Interviewer: The target is the bacterial type II toxin-antitoxin system HicB family antitoxin: MNTPTSLDPNDYEVLIRRRGETDYASYCPQLAIMIKGSAHEEVEEAMKKVVLDHIDSLKSSGSVTTEAH

The starting nanobody, numbered sequentially along its chain, is: EVQLVESGGGLVQPGGSLRLSCAASGRTFNILSLAWYRQAPGKGRELVAGISWSGRTKYADSVKGRFTISRDNAKNTLYLQMNSLRPEDTAVYYCVAKQVVPPNPLPPVYEIKEYWGQGTLVTVSS

In silico complex, binder last:
């Protein structure tokens, strides 16, 4: 899996899995990151923040693949 | 992991005001939310106010309109402005953070963990 370079948050999937009553995980295939937590919204919001931080990192480094959207 | 130190507690008269501070140090990135909890003598801990990474706030019904949570990201500091204080607000107040951390030794899997400060005592009495 290649490191993603998109600045569009919609290009990053947030997949939620429940493994138990208080055992949730979110996964972003584009970043190859999993976050474990105790509730659906908790792990979803955590991954959204991680995705946005990644995009901000790309903007700071000048690693964009497209000029605009 | 984040380290949290509360300050600003003390003795205040009913109707008075007090401002609590919570300094965050150590690993301060990936904080999802910050909150104030309180525990009165002989009672359980209860949420007072919370603020998410996106800036959304929550308040316990008993403090709405009197307490205001805020944060200063440049100083890594959380605040609780407490106005119109009442004797029932007497408690130890705790700063709490939820933070995304990697579990050791599996760095690709991250966890959300809760970290607590040592607390600061607020006493409201005549």
């Amino acid at each position: 899996m290649n490191t993603p370079t998109s600045l569009d948050p919609n290009d990053y999937e947030v997949l939620i899995r429940r493994r138990g009553e208080t055992d949730y995980a979110s996964y972003c295939p584009q970043l190859a990151i999993m976050i474990k937590g105790s509730a659906h919204e908790e792990v979803e919001e955590a991954m959204k923040k991680v995705v946005l931080d990644h995009i901000d990192s790309l903007k700071s480094s000048g690693s964009v693949t497209t000029e605009a959207h | 992991e984040v380290q949290l130190v509360e300050s600003g507690g003390g003795l205040v008269q009913p109707g008075g005001s007090l401002r609590l501070s919570c300094a965050a140090s150590g690993r301060t990135f990936n904080i999802l939310s910050l909150a104030w909890y309180r525990q009165a003598p002989g009672k359980g801990r209860e949420l007072v106010a919370g603020i998410s990474w996106s800036g959304r706030t929550k308040y316990a019904d008993s403090v709405k309109g009197r307490f205001t949570i805020s944060r200063d990201n440049a100083k890594n500091t959380l605040y609780l402005q407490m106005n119109s204080l009442r004797p029932e607000d007497t408690a130890v107040y705790y700063c709490v953070a939820k933070q995304v951390v990697p579990p050791n030794p599996l760095p690709p899997v991250y966890e959300i963990k809760e970290y607590w400060g040592q607390g600061t005592l607020v006493t409201v009495s005549s």

Designer: All structures and binding effects here are predicted by a model, and none is an experimental measurement.

Interviewer: The first trial is I31Q, in the binder's CDR1, where Ile31 only grazes target Lys49. What happens?

Designer: It ranks worse, so the starting design remains the current lead. The variant has no reliable pose, and such a faint original contact doesn't explain the loss.

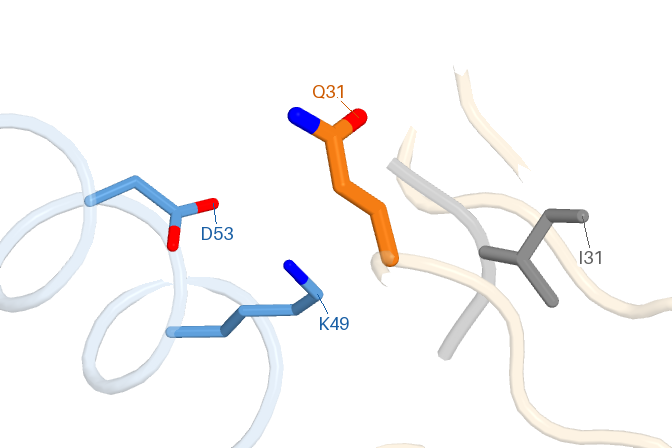
I31Q is overlaid on the earlier pose near target Lys49 and Asp53, with the old side chain gray, the new one orange and target residues blue. Here and below, any dashes link polar atoms that lie close in one sampled model; only those that persist from model to model count as bonds in the text.

Interviewer: What about I112D in CDR3? Ile112 rests against target Ile35, Glu42, Val43 and Ala46, and shares a backbone hydrogen bond with Lys36.

Designer: Computed binding goes down, and the binder's placement is uncertain. Aspartate probably pays for putting a charge in a largely nonpolar site beside the target's acidic Glu42.

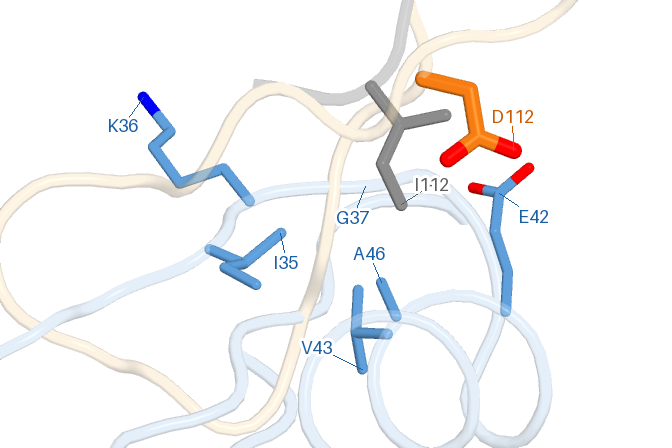
I112D is overlaid on the earlier pose among target Ile35, Glu42, Val43 and Ala46.

Interviewer: And V100I, where the CDR3 valine touches target Ile35?

Designer: It comes out ahead in the prediction and becomes the current lead. Ile100 contacts target Ala46 instead, and binder Leu32 gains contact with target Glu45. The extra carbon may improve the fit against the helix.

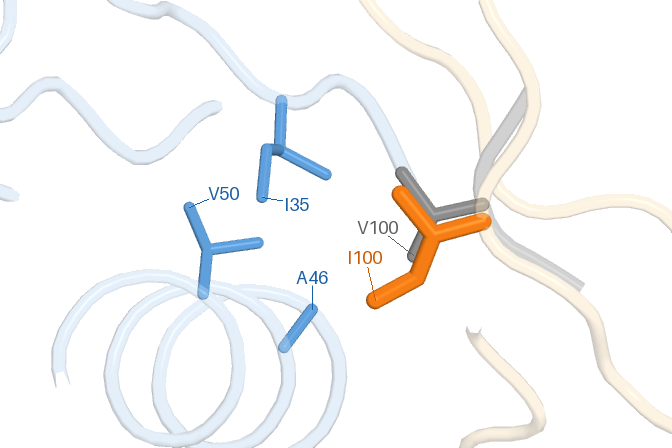
V100I is shown with target Ile35, Ala46 and Val50.

Interviewer: Next come L32K and S54H together. Leu32 in CDR1 lies against target Glu45 and Ala46, while Ser54 in CDR2 has no consistent partner.

Designer: The pair ranks far worse, with no dependable pose. Losing leucine's nonpolar packing is a plausible cause, but the two mutations' effects can't be separated.

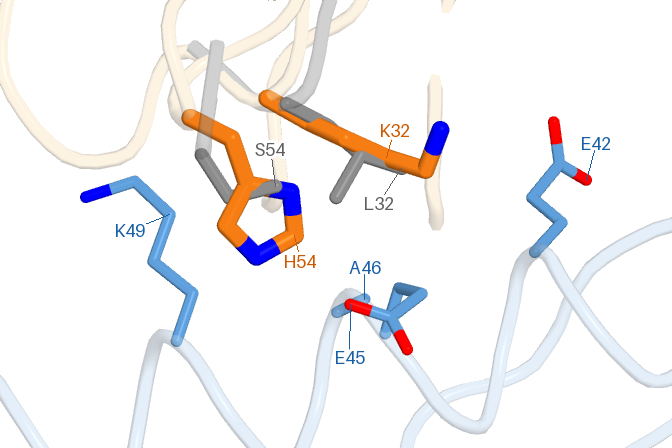
L32K and S54H appear with target Glu42, Glu45, Ala46 and Lys49.

Interviewer: How does W53R fare? This CDR2 tryptophan covers target Lys48, Lys49 and Leu52.

Designer: It is predicted to diminish binding sharply, and no clear pose emerges. A ring can lie along leucine and the lysines' hydrocarbon stems, whereas arginine's charge probably clashes with their positive tips.

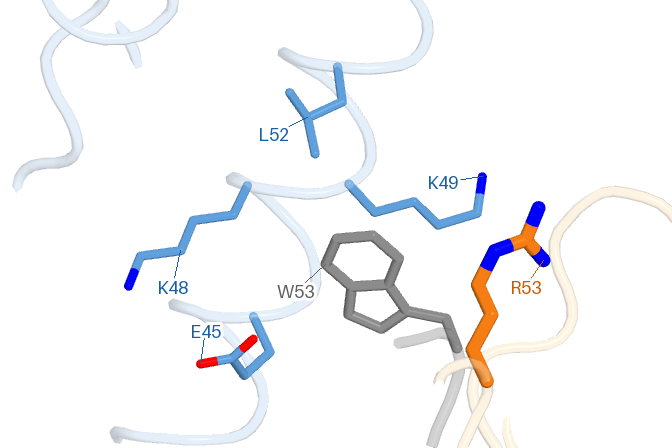
W53R is shown beside target Lys48, Lys49 and Leu52.

Interviewer: What does K98Y do? Lys98 in CDR3 forms a salt bridge with target Glu42.

Designer: It falls far behind in the prediction. Its contacts are uncertain, but neutral tyrosine cannot make that salt bridge, which suggests the charge pairing matters.

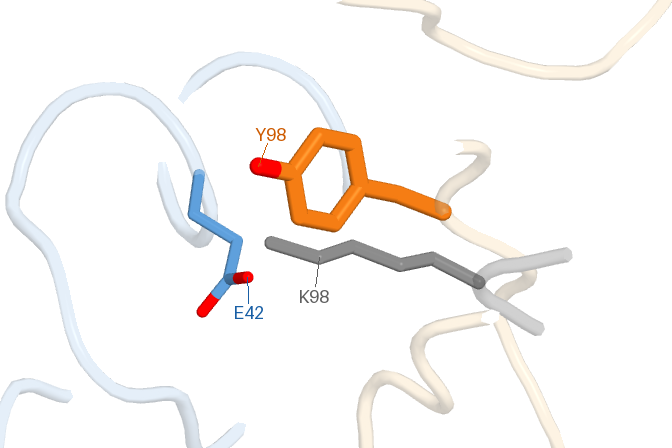
K98Y appears beside target Glu42.

Interviewer: And I112Y, at the isoleucine nestled among target Ile35, Glu42, Val43 and Ala46?

Designer: It is far inferior by the score and can't be placed with confidence. The space between the target's strand and helix likely suits a compact nonpolar side chain, with too little room for tyrosine.

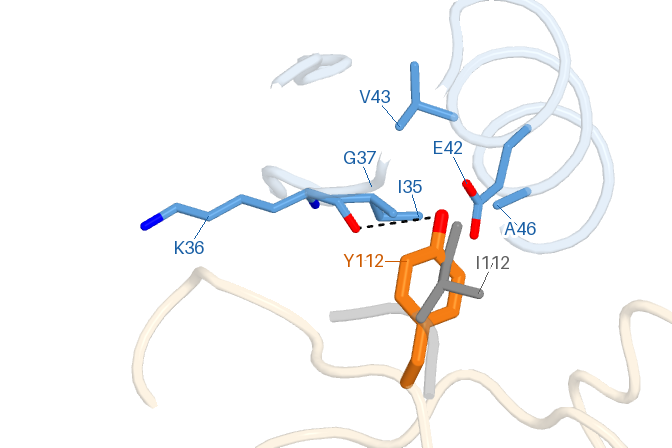
I112Y is drawn among target Ile35, Glu42, Val43 and Ala46.

Interviewer: N30R changes a CDR1 asparagine that brushes target Lys49 and Asp53. What follows?

Designer: Predicted binding drops. Arginine could in principle pair with the aspartate or repel the lysine, but without a trustworthy pose the cause stays open.

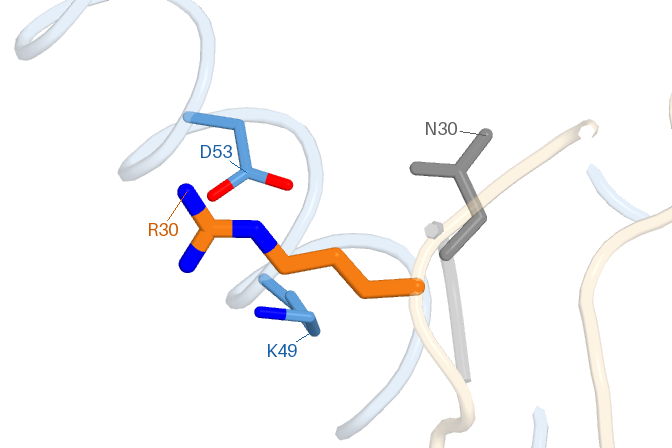
N30R is shown near target Lys49 and Asp53.

Interviewer: What about Y110F? Tyr110 in CDR3 contacts target Ile33 and Ile35, and pairs backbone to backbone with Met34 and Lys36.

Designer: It ranks worse. Phe110 retains all those interactions, so the contacts don't explain why removing the hydroxyl costs anything.

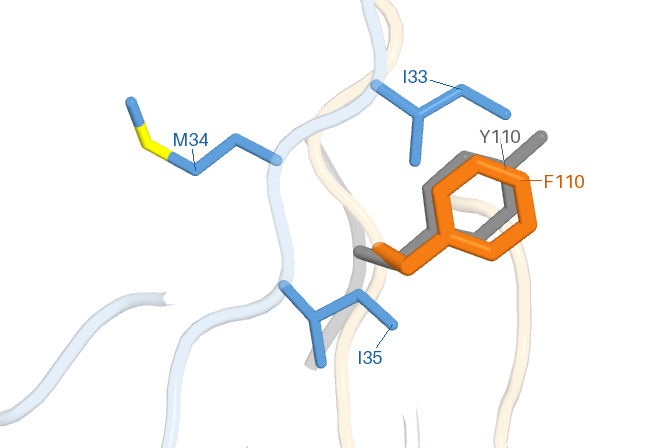
Y110F appears with target Ile33, Met34 and Ile35.

Interviewer: Next door is E111Y, where the glutamate only skims target Lys36.

Designer: The ranking is about level, and the mutation isn't kept. Tyr111 makes fuller contact with that lysine, perhaps trading a weak charge attraction for packing of similar value.

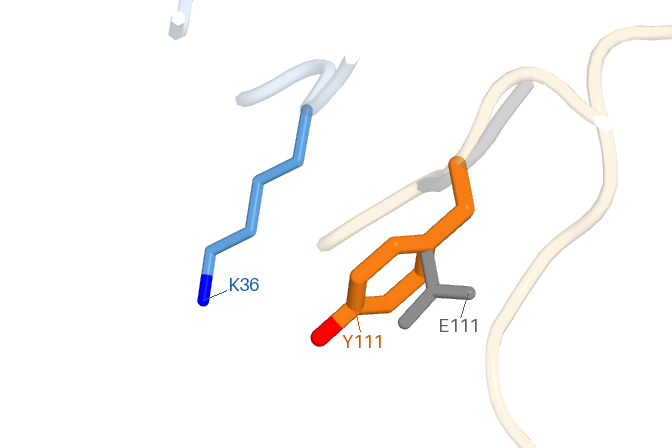
E111Y is drawn beside target Lys36.

Interviewer: How about L32H with P108R? Leu32 touches target Glu45 and Ala46, and Pro108 in CDR3 has a backbone hydrogen bond with target Met34.

Designer: Computed binding is essentially unchanged, so the current lead still carries only V100I. The old contacts persist. His32 also touches target Glu42 and hydrogen-bonds to its backbone, while Arg108 touches target Ala32 and bonds to the backbone of target Leu31. Burying polar groups may offset these additions, or one mutation may mask the other.

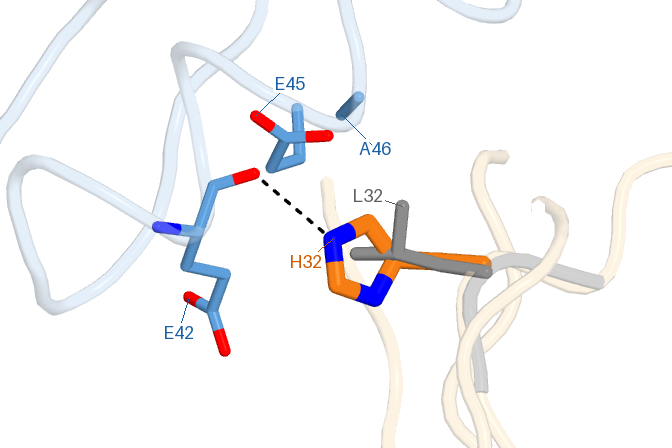
L32H is shown with target Glu42, Glu45 and Ala46.

Interviewer: And P108N alone, replacing that proline paired with target Met34?

Designer: It is predicted to boost binding greatly, and joins V100I in the current lead. Asn108 keeps the backbone pairing, contacts target Ile33 and hydrogen-bonds to the backbone of target Ala32. The gain need not come from those additions, though: removing proline's rigid ring may let the loop settle better along the target strand.

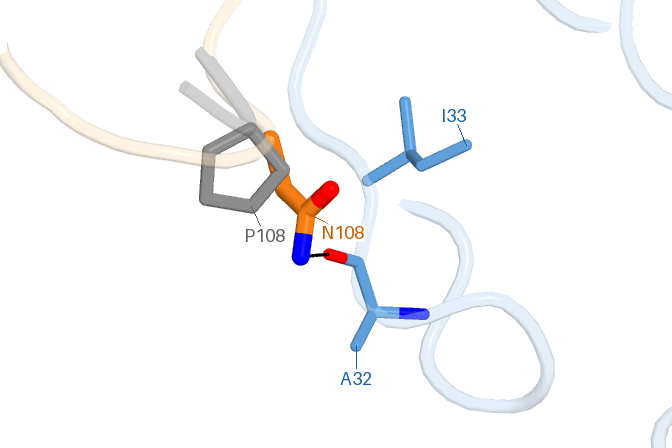
P108N appears beside target Ala32 and Ile33.

Interviewer: What happens with W53Y, at the tryptophan lying across target Lys48, Lys49 and Leu52?

Designer: It roughly ties by the score, and tryptophan stays. Tyr53 retains only the Lys49 contact. Set beside the arginine result, this suggests an uncharged ring against that lysine is enough.

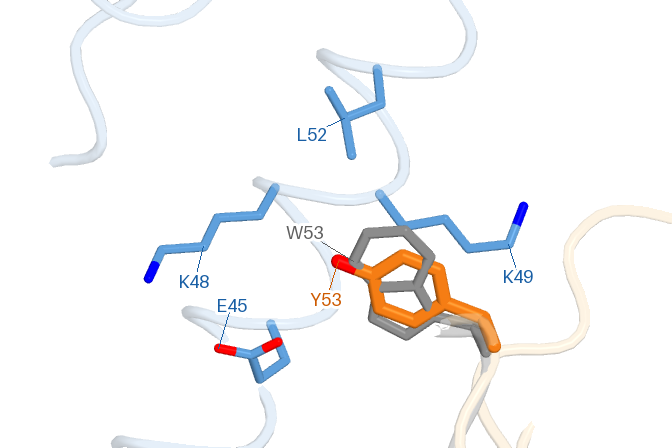
W53Y is drawn with target Lys48, Lys49 and Leu52.

Interviewer: P103I and P105G replace two CDR3 prolines, neither in lasting contact with the target. How do they fare?

Designer: Computed binding goes up, and both enter the current lead. Ile103 just grazes target Lys36 and Gly105 finds no stable partner, so contacts explain little. A change in loop shape or flexibility may help, but neither mutation can be credited alone.

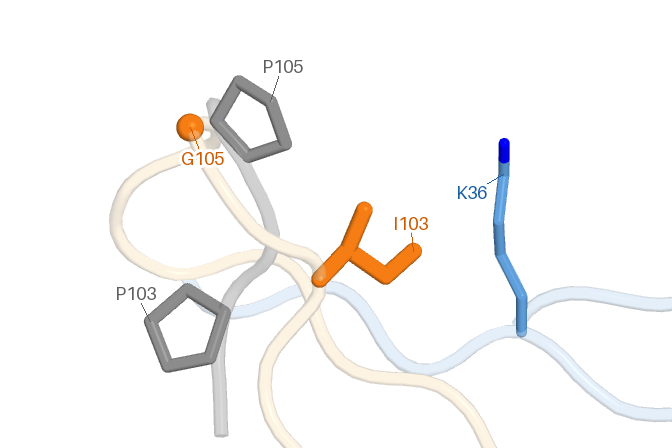
P103I and P105G are shown with target Lys36.

Interviewer: What about N108G? In the current lead, Asn108 touches target Ile33 and pairs with the backbone of Met34.

Designer: It ranks about the same, so asparagine remains. Gly108 keeps only the backbone bond, while binder Arg56 gains a salt bridge with target Glu45. That bridge may compensate, or the earlier gain may owe more to losing proline than to adding asparagine.

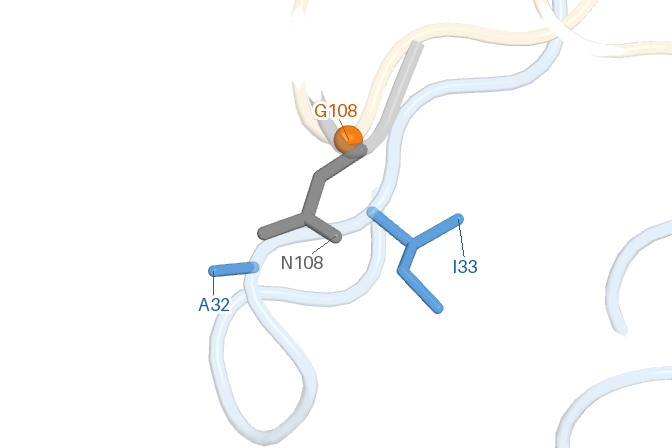
N108G appears near target Ala32 and Ile33.

Interviewer: And N108T with Y110H? Both existing residues touch target Ile33 and bond to the Met34 backbone, and Tyr110 also pairs with target Lys36.

Designer: The combination comes out behind in the prediction and is dropped. The backbone bonds survive and His110 contacts target Ile35, but neither new residue packs against Ile33. Since glycine is tolerated at 108 and phenylalanine ranks worse at 110, losing tyrosine is the likelier cause, though this trial doesn't isolate it.

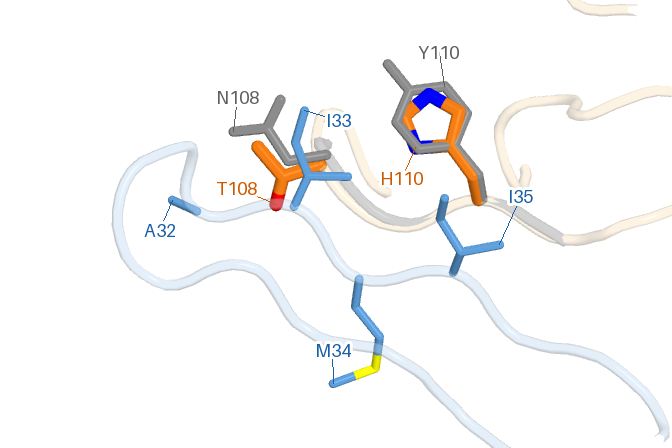
N108T and Y110H are drawn with target Ala32, Ile33, Met34 and Ile35.

Interviewer: Which design ranks best overall?

Designer: The one carrying V100I, P103I, P105G and P108N, which ranks far above the start and has a confidently predicted interface: EVQLVESGGGLVQPGGSLRLSCAASGRTFNILSLAWYRQAPGKGRELVAGISWSGRTKYADSVKGRFTISRDNAKNTLYLQMNSLRPEDTAVYYCVAKQIVPINGLPNVYEIKEYWGQGTLVTVSS

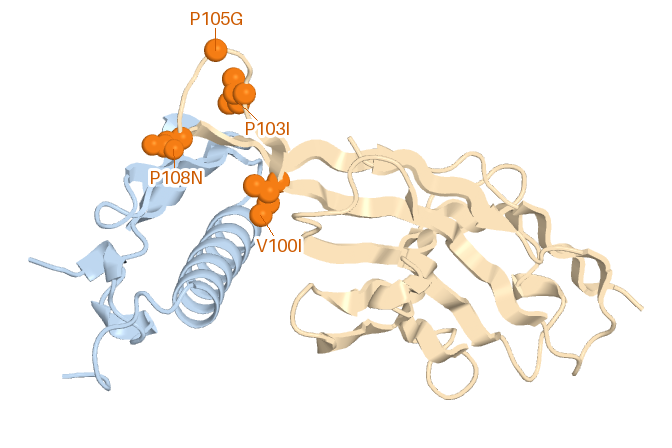
The whole final complex shows the target in pale blue and the binder in pale orange, with side chains that differ from the start as orange spheres.

Interviewer: So what does this target want from a binder?

Designer: Along the target strand, the predictions favor CDR3 backbone pairing with Met34 and Lys36 through binder positions 108, 110 and 112, with Val109 packed alongside. They prefer tyrosine at 110 and asparagine over proline at 108, where glycine does about as well. Replacing the binder's prolines at 103 and 105 with isoleucine and glycine is favored as a pair.

Against the target helix, they favor binder Leu32, Ile100 and Ile112 as a nonpolar cluster around Ala46, binder Lys98 opposite target Glu42, and tryptophan or tyrosine at 53 against target Lys49. They argue against aspartate or a bulky ring at 112, arginine at 53, giving up the salt bridge at 98, and combining L32K with S54H. Even at the binder's lightly touching positions 30 and 31, the original residues rank above the replacements tried, and extra contacts alone don't guarantee better predicted binding.